Biochemist: The target is an AMP-binding enzyme from Gordonia rubripertincta.

Target sequence: MTDRKKDIIVRGGENISSREVEDVVSTHPKVGEVAAVGAPDPVYGERVAVFVVLREGAERLTIDEVGDHFRLAGVARQKTPEVIRTVSTLPRTAAGKVQKAPLRQQLRAGTNQSIHLTD

Starting minibinder: MKLEKYFKKYFKGGGLSKKDVKRFVREAKREGISAREALRLFRRFVRKYTKYSRLYAYWYFAYYLYRIYGDGEVAKEFFREYLKLFKRIRRRRQ

Folding the sequences together gives this model.
Amino acid sequence: MTDRKKDIIVRGGENISSREVEDVVSTHPKVGEVAAVGAPDPVYGERVAVFVVLREGAERLTIDEVGDHFRLAGVARQKTPEVIRTVSTLPRTAAGKVQKAPLRQQLRAGTNQSIHLTD
Amino acid sequence: MKLEKYFKKYFKGGGLSKKDVKRFVREAKREGISAREALRLFRRFVRKYTKYSRLYAYWYFAYYLYRIYGDGEVAKEFFREYLKLFKRIRRRRQ
């Protein structure tokens, strides 16, 4: 049984805090909500993935813009998101906590699919 | 001079768009203004035409300094100011 303590993304043997990634992404002016999870990757085991709910009226947020945000913030390259999914909502418990298991499952199932459908 | 007139024309009432900031930075570079001088001018104009700093304008200015000028040091220094402003403004979000 795994629990919510798995807020670690393991990329190429490096432990990356999903919370640290979320904290940095959340300082982008377009970002309303964010969840960071590991995306399965044949080379690194996992890559850093983020699901983002944009602020009302924000235009599309690209992976290059997120990369530039991390560079401007001075954050190490391996912590920079390599997968971005813009979503309308994040799945949450009744208490309001983001549920990451559905997000991880989406990345596993979506090798040939995307949740990119924007409004 | 040209930059100041251009900025006054489009920088009224605190509604700086991404396009306005991009034009400001692009025109500053075209006029041969250094990244540091462009930043000094941006601060002055923002203060003159709005009473409140805006997170989008600050972020896009850092972003376009980085992209258009290629001066990562000035952009990163200013990005620290953006982060301080962000924390002050967004901490009230609960």

Nothing here is measured; all structures and effects on binding are computed predictions.

Does K18Q/Y66L/R93S leave the binder's affinity intact?

Structural biologist: Predicted affinity actually increases, making this the running best. Binder L66 packs against target R71 and L72, where the tyrosine touched D68 and L72 and hydrogen-bonded to R71. Q18 gives up salt bridges to target E59 and E65, while S93 removes a positive charge near target R55. Less repulsion may help, but the changes aren't tested separately.

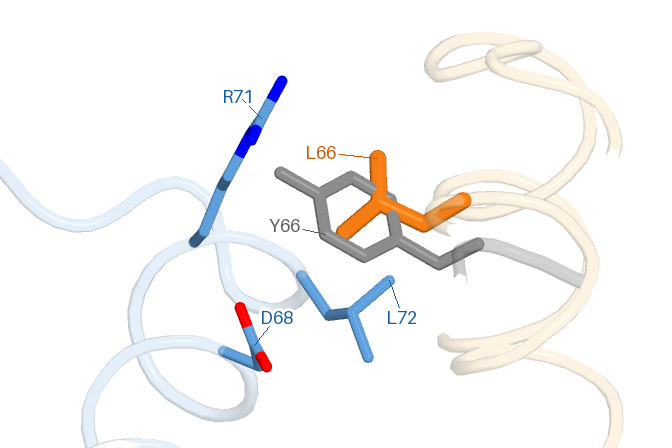
Y66L beside target D68, R71 and L72, with the old side chain gray, the new one orange and target residues blue. Here and below, any dashes link polar atoms that lie close in one sampled model; the description keeps to bonds found in a majority of the models.

Biochemist: What's the likely effect of W59Y/Y82H/F86L?

Structural biologist: Likely a large loss in binding. Binder Y82 hydrogen-bonds to the backbone of target T27 and rests against P29, whereas the shorter histidine only grazes T27. Y59 stays against target H28, P29 and H69, and L86 still meets T27, so I suspect position 82.

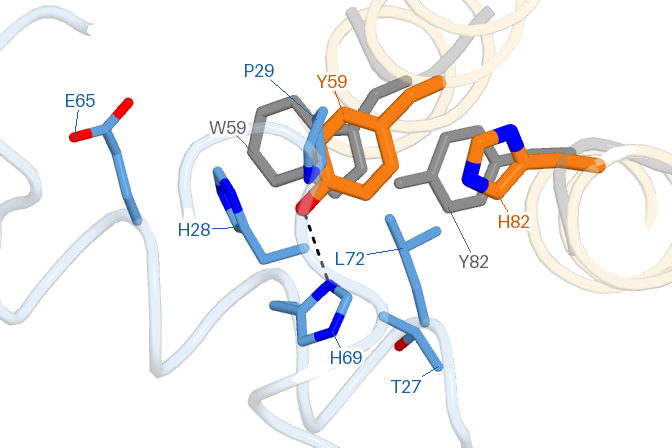
W59Y and Y82H with target T27, H28, P29 and H69.

Biochemist: Would the binder bind better or worse after L55V/A75R/F79H/F86M?

Structural biologist: Much worse, according to the prediction, which finds no reliable placement for it. In the running best, F79 lies against target H69, L72 and A73. A polar histidine may suit that largely nonpolar patch poorly, and R75 might crowd target L72, but there are no trustworthy new contacts to check.

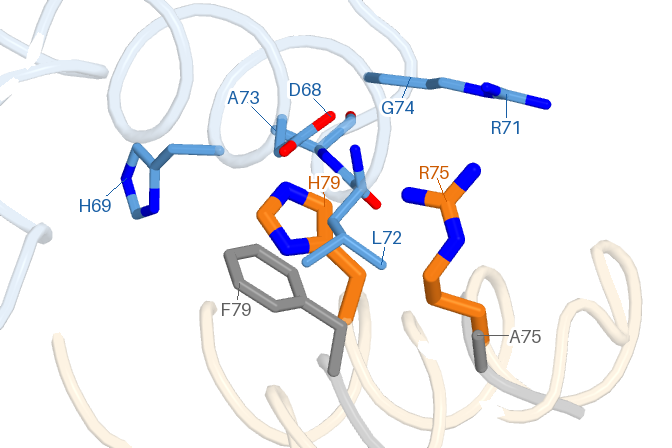
F79H and A75R laid onto the earlier design's pose, near target H69, L72 and A73.

Biochemist: Does affinity survive L41R/Y82H?

Structural biologist: No, predicted affinity drops sharply, and the binding arrangement is uncertain. Binder L41 has no lasting contact with the target, so arginine there might disturb the binder's own fold. Replacing Y82 also puts its hydrogen bond to target T27 at risk.

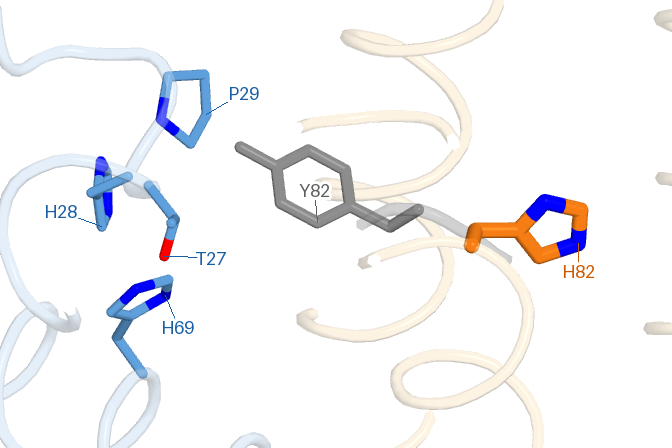
Y82H near target T27, H28, P29 and H69.

Biochemist: What should we expect from L55F/Y56F/R67V/L83V?

Structural biologist: A large predicted loss. V67 cannot make the arginine's salt bridge to target D68, and the shorter V83 no longer reaches target T27. F56 keeps target P29 but loses K30, while F55 finds no steady partner. Any of these losses could contribute.

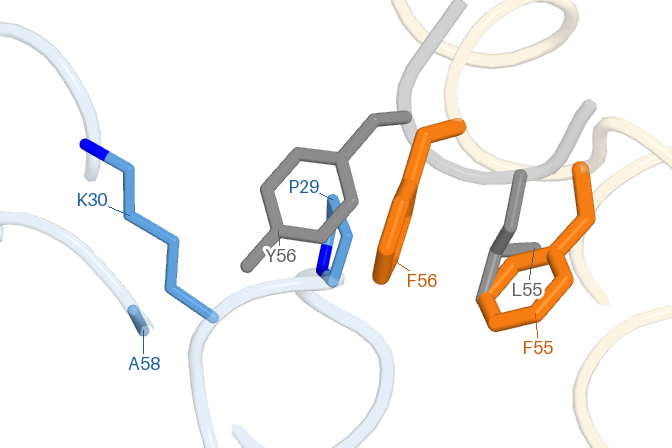
Y56F and L55F with target P29, K30 and A58.

Biochemist: Is binding better or worse with just W59Y/F86L?

Structural biologist: Neither, it is predicted to be similar, so the running best stays. Y59 preserves the tryptophan's packing against target H28, P29 and H69 and its hydrogen bond to H69, adding one to H28. L86 still covers target T27. This pair fares far worse when Y82H accompanies it, which singles out Y82H as the damaging change in that combination.

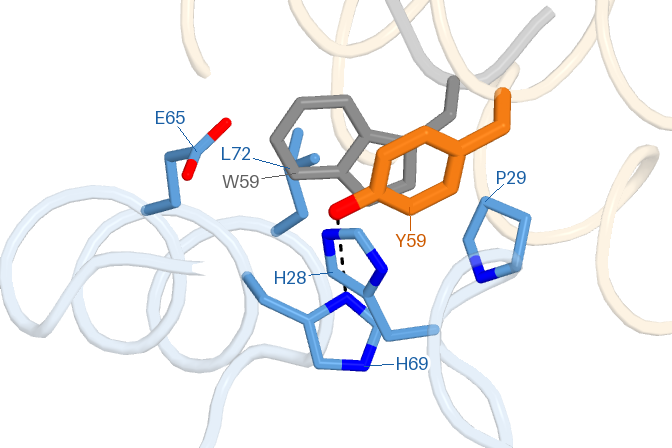
W59Y among target H28, P29, E65, H69 and L72.

Biochemist: Does W59H/Y60R/F79L/L83D preserve affinity?

Structural biologist: No, computed affinity falls steeply, with no dependable model of the complex. The variant shrinks binder W59 and F79, both of which lie against target H69, and replaces Y60, which hydrogen-bonds to target E65. It also puts a charge where L83 meets target T27. Lost hydrophobic packing is a plausible cause.

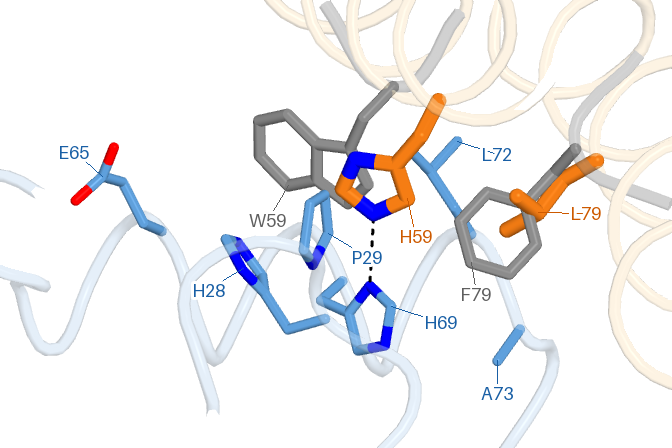
W59H and F79L with target H28, P29, H69, L72 and A73.

Biochemist: What is G13N/G72L likely to do?

Structural biologist: A gain in binding is predicted, and this becomes the running best. Neither glycine has a steady target contact; afterwards, binder L72 just brushes target R71 and N13 still has no partner. The contacts explain little. Position 72 is in a helix, where leucine is generally more stabilizing than glycine, so the benefit may lie within the binder.

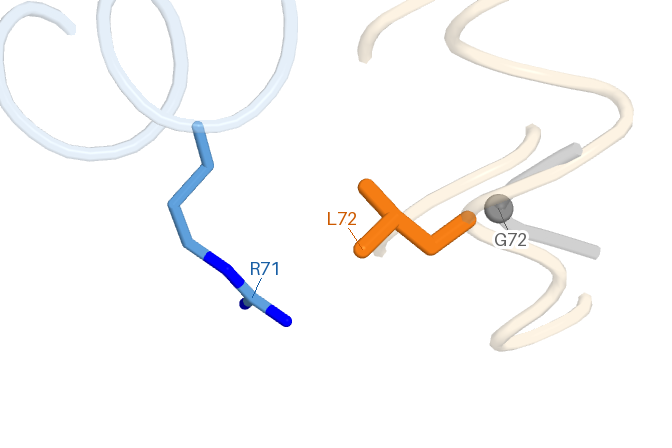
Binder change G72L beside target R71.

Biochemist: Would L66F/K76L/F79Y/F86V strengthen or weaken binding?

Structural biologist: Weaken it greatly, in the prediction. The small V86 hardly reaches target T27, and F66 loses the leucine's contact with target D68. However, L76 still meets target L72, and Y79 keeps the phenylalanine's packing while adding a hydrogen bond to target H69. Poorer packing at 66 or 86 may outweigh that bond.

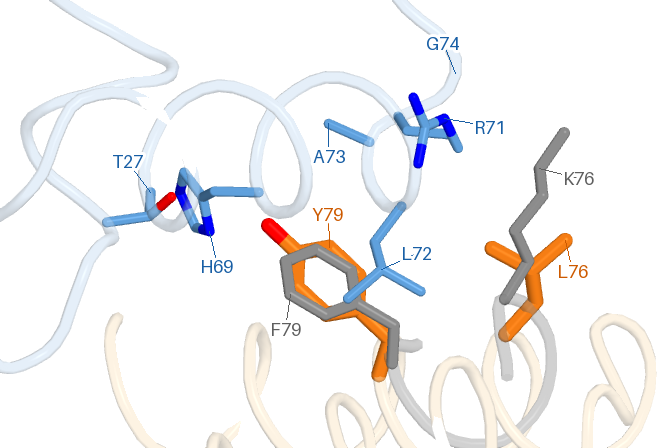
F79Y and K76L near target H69, R71, L72 and A73.

Biochemist: Is affinity intact after L41R/Y56V/Y82H/F86L?

Structural biologist: No, modelled affinity is far lower. V56 loses the tyrosine's packing against target P29 and K30. H82 manages the backbone hydrogen bond to target T27 here, but also loses P29. With L86 still on target T27 and R41 making no steady contact, uncovering the proline seems a likely cost, since aromatic rings pack well against proline.

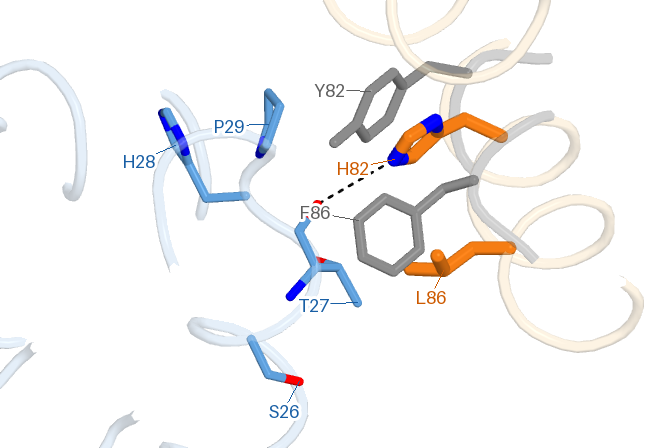
Y82H and F86L along target S26, T27, H28 and P29.

Biochemist: What's the likely result of D20L/W59Y/Y82H/F86L?

Structural biologist: Binding is expected to fall a long way. Position 20 has no steady target contact before or after, and Y59 and L86 sit much as in earlier variants. H82 again lacks both the hydrogen bond to target T27 and the packing against P29, consistent with a need for tyrosine there.

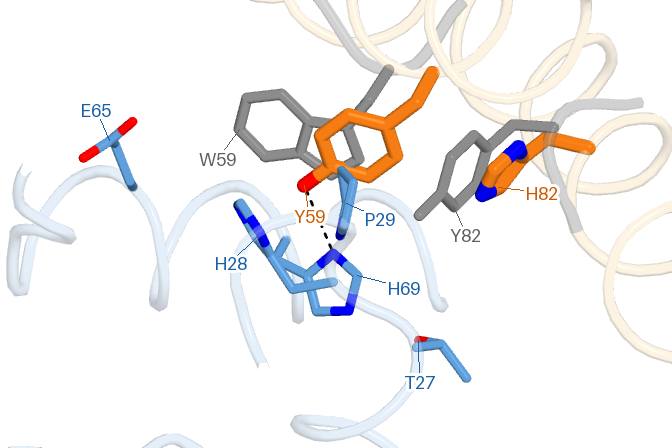
W59Y and Y82H beside target T27, H28, P29, E65 and H69.

Biochemist: Better or worse after F7M/W59Y?

Structural biologist: Neither, predicted binding is about the same, and the changes aren't kept. Position 7 doesn't engage the target with either side chain. Y59 loses target E65 but hydrogen-bonds to H28 and H69 and retains the other packing, suggesting that either large, hydrogen-bonding aromatic can serve.

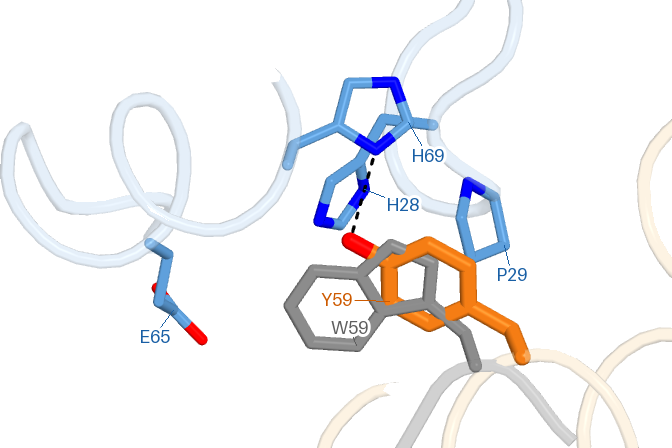
W59Y with target H28, P29, E65 and H69.

Biochemist: Does E4K/S17I/Y52E/A75G leave affinity where it is?

Structural biologist: No, predicted affinity rises, and all four changes enter the running best. Binder Y52 has no steady partner, but E52 forms a salt bridge with target R55. Binder Y63 also gains packing against target E65. K4 and I17 make no lasting contact, and G75, like the alanine, only skims target L72. The new charge pair is the most plausible explanation, though no variant isolates it.

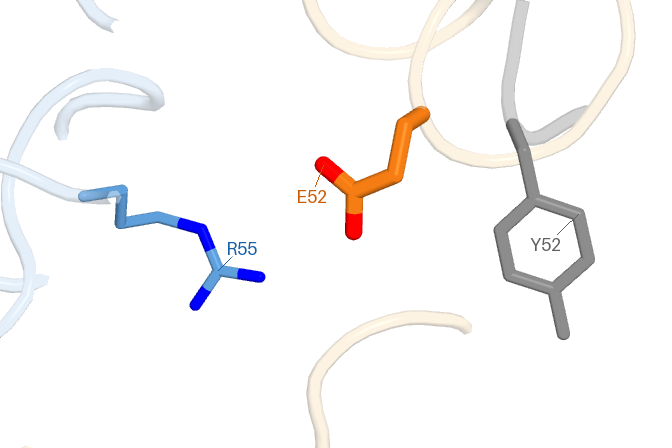
Y52E beside target R55.

Biochemist: What effect is L66Q/F86I likely to have?

Structural biologist: A large loss in predicted binding. Q66 hydrogen-bonds to target D68 but gives up the leucine's packing across D68, R71 and L72, and binder Y63 loses target E65. I86 still touches target T27. A polar contact may be a poor exchange for that packing, although isoleucine's different shape could also matter.

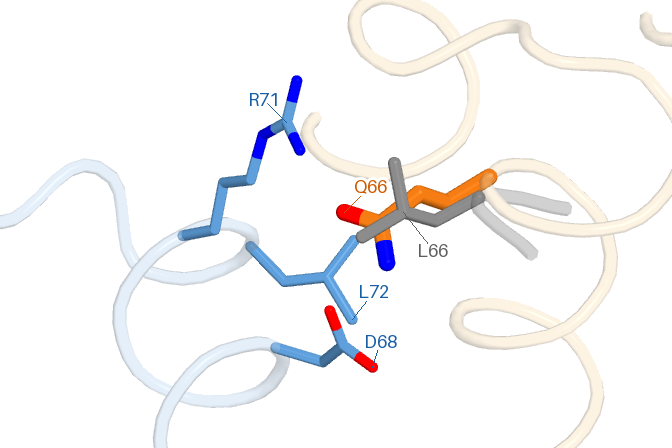
L66Q with target D68, R71 and L72.

Biochemist: Would the binder do better or worse with R67V/L72N/K76E/L83F?

Structural biologist: Far worse, by prediction. V67 forfeits the salt bridge to target D68, N72 keeps only a trace of the leucine's contact with target R71, and E76 loses the lysine's packing against target L72. F83 still reaches target T27. The damage probably comes from loosening the hold along the target helix carrying D68, R71 and L72.

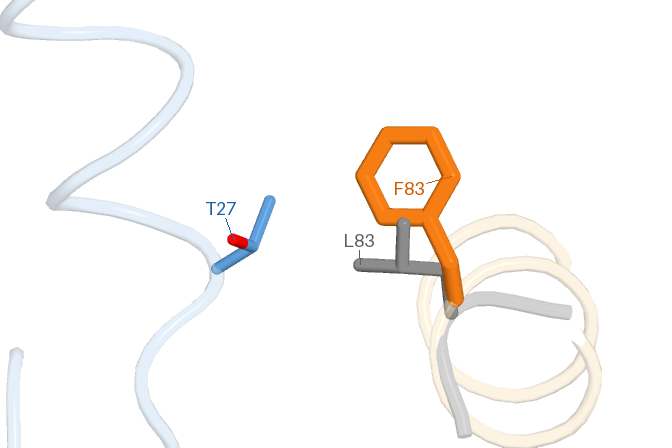
L83F beside target T27.

Biochemist: Does affinity hold up with Q18D/L66F/F79N/Q94K?

Structural biologist: No, it is predicted to drop. N79 touches target L72 and hydrogen-bonds to its backbone, but loses the ring's contacts with H69 and A73. F66 keeps the leucine's partners, while D18 and K94 lose only glancing contacts. Other contacts shift too: binder Y63 gains a hydrogen bond to target D68, but binder E52 loses its salt bridge to target R55. That loss and the smaller side chain at 79 may both contribute.

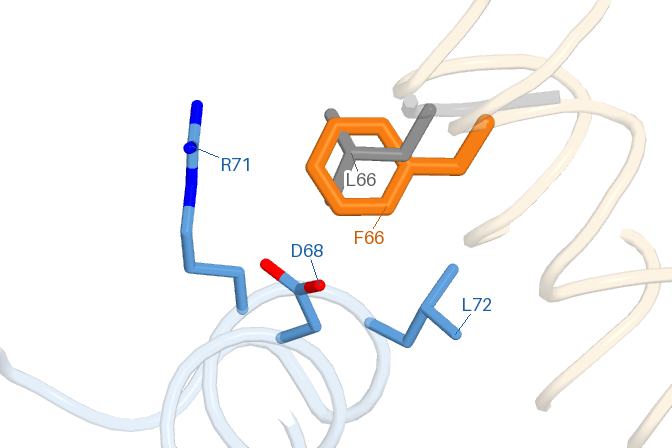
L66F near target D68, R71 and L72.

Biochemist: Which design comes out best overall?

Structural biologist: The one combining K18Q/Y66L/R93S, G13N/G72L and E4K/S17I/Y52E/A75G. It is predicted to bind far better than the start, with a confidently modelled interface.

Final sequence: MKLKKYFKKYFKNGGLIQKDVKRFVREAKREGISAREALRLFRRFVRKYTKESRLYAYWYFAYYLLRIYGDLEVGKEFFREYLKLFKRIRRRSQ

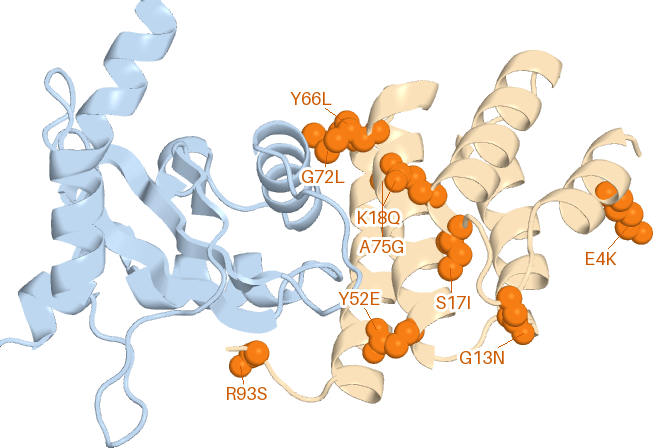
The final complex, with the target pale blue, the binder pale orange and side chains that differ from the start as orange spheres.

Biochemist: So what does this target want from a binder?

Structural biologist: The predictions favor two binder helices laying aromatic and nonpolar side chains over target T27 to P29 and E65 to A73. The clearest preference is for tyrosine over histidine at binder position 82, reaching both the backbone of target T27 and the ring of P29. Position 59 accepts tryptophan or tyrosine against target H28, P29 and H69, and 86 accepts phenylalanine or leucine against T27.

On evidence from grouped changes, they also favor binder Y56 over target P29, F79 against target H69, L72 and A73, and leucines at binder positions 66, 72 and 83, with binder Y63 and K76 adding packing. Around that core, charges are best complemented: binder R67 with target D68, and binder E52 with target R55.

The predictions argue against histidine at 82, small side chains in place of the packing residues, and polar replacements at 66, 79 or 83, even when these offer a new hydrogen bond.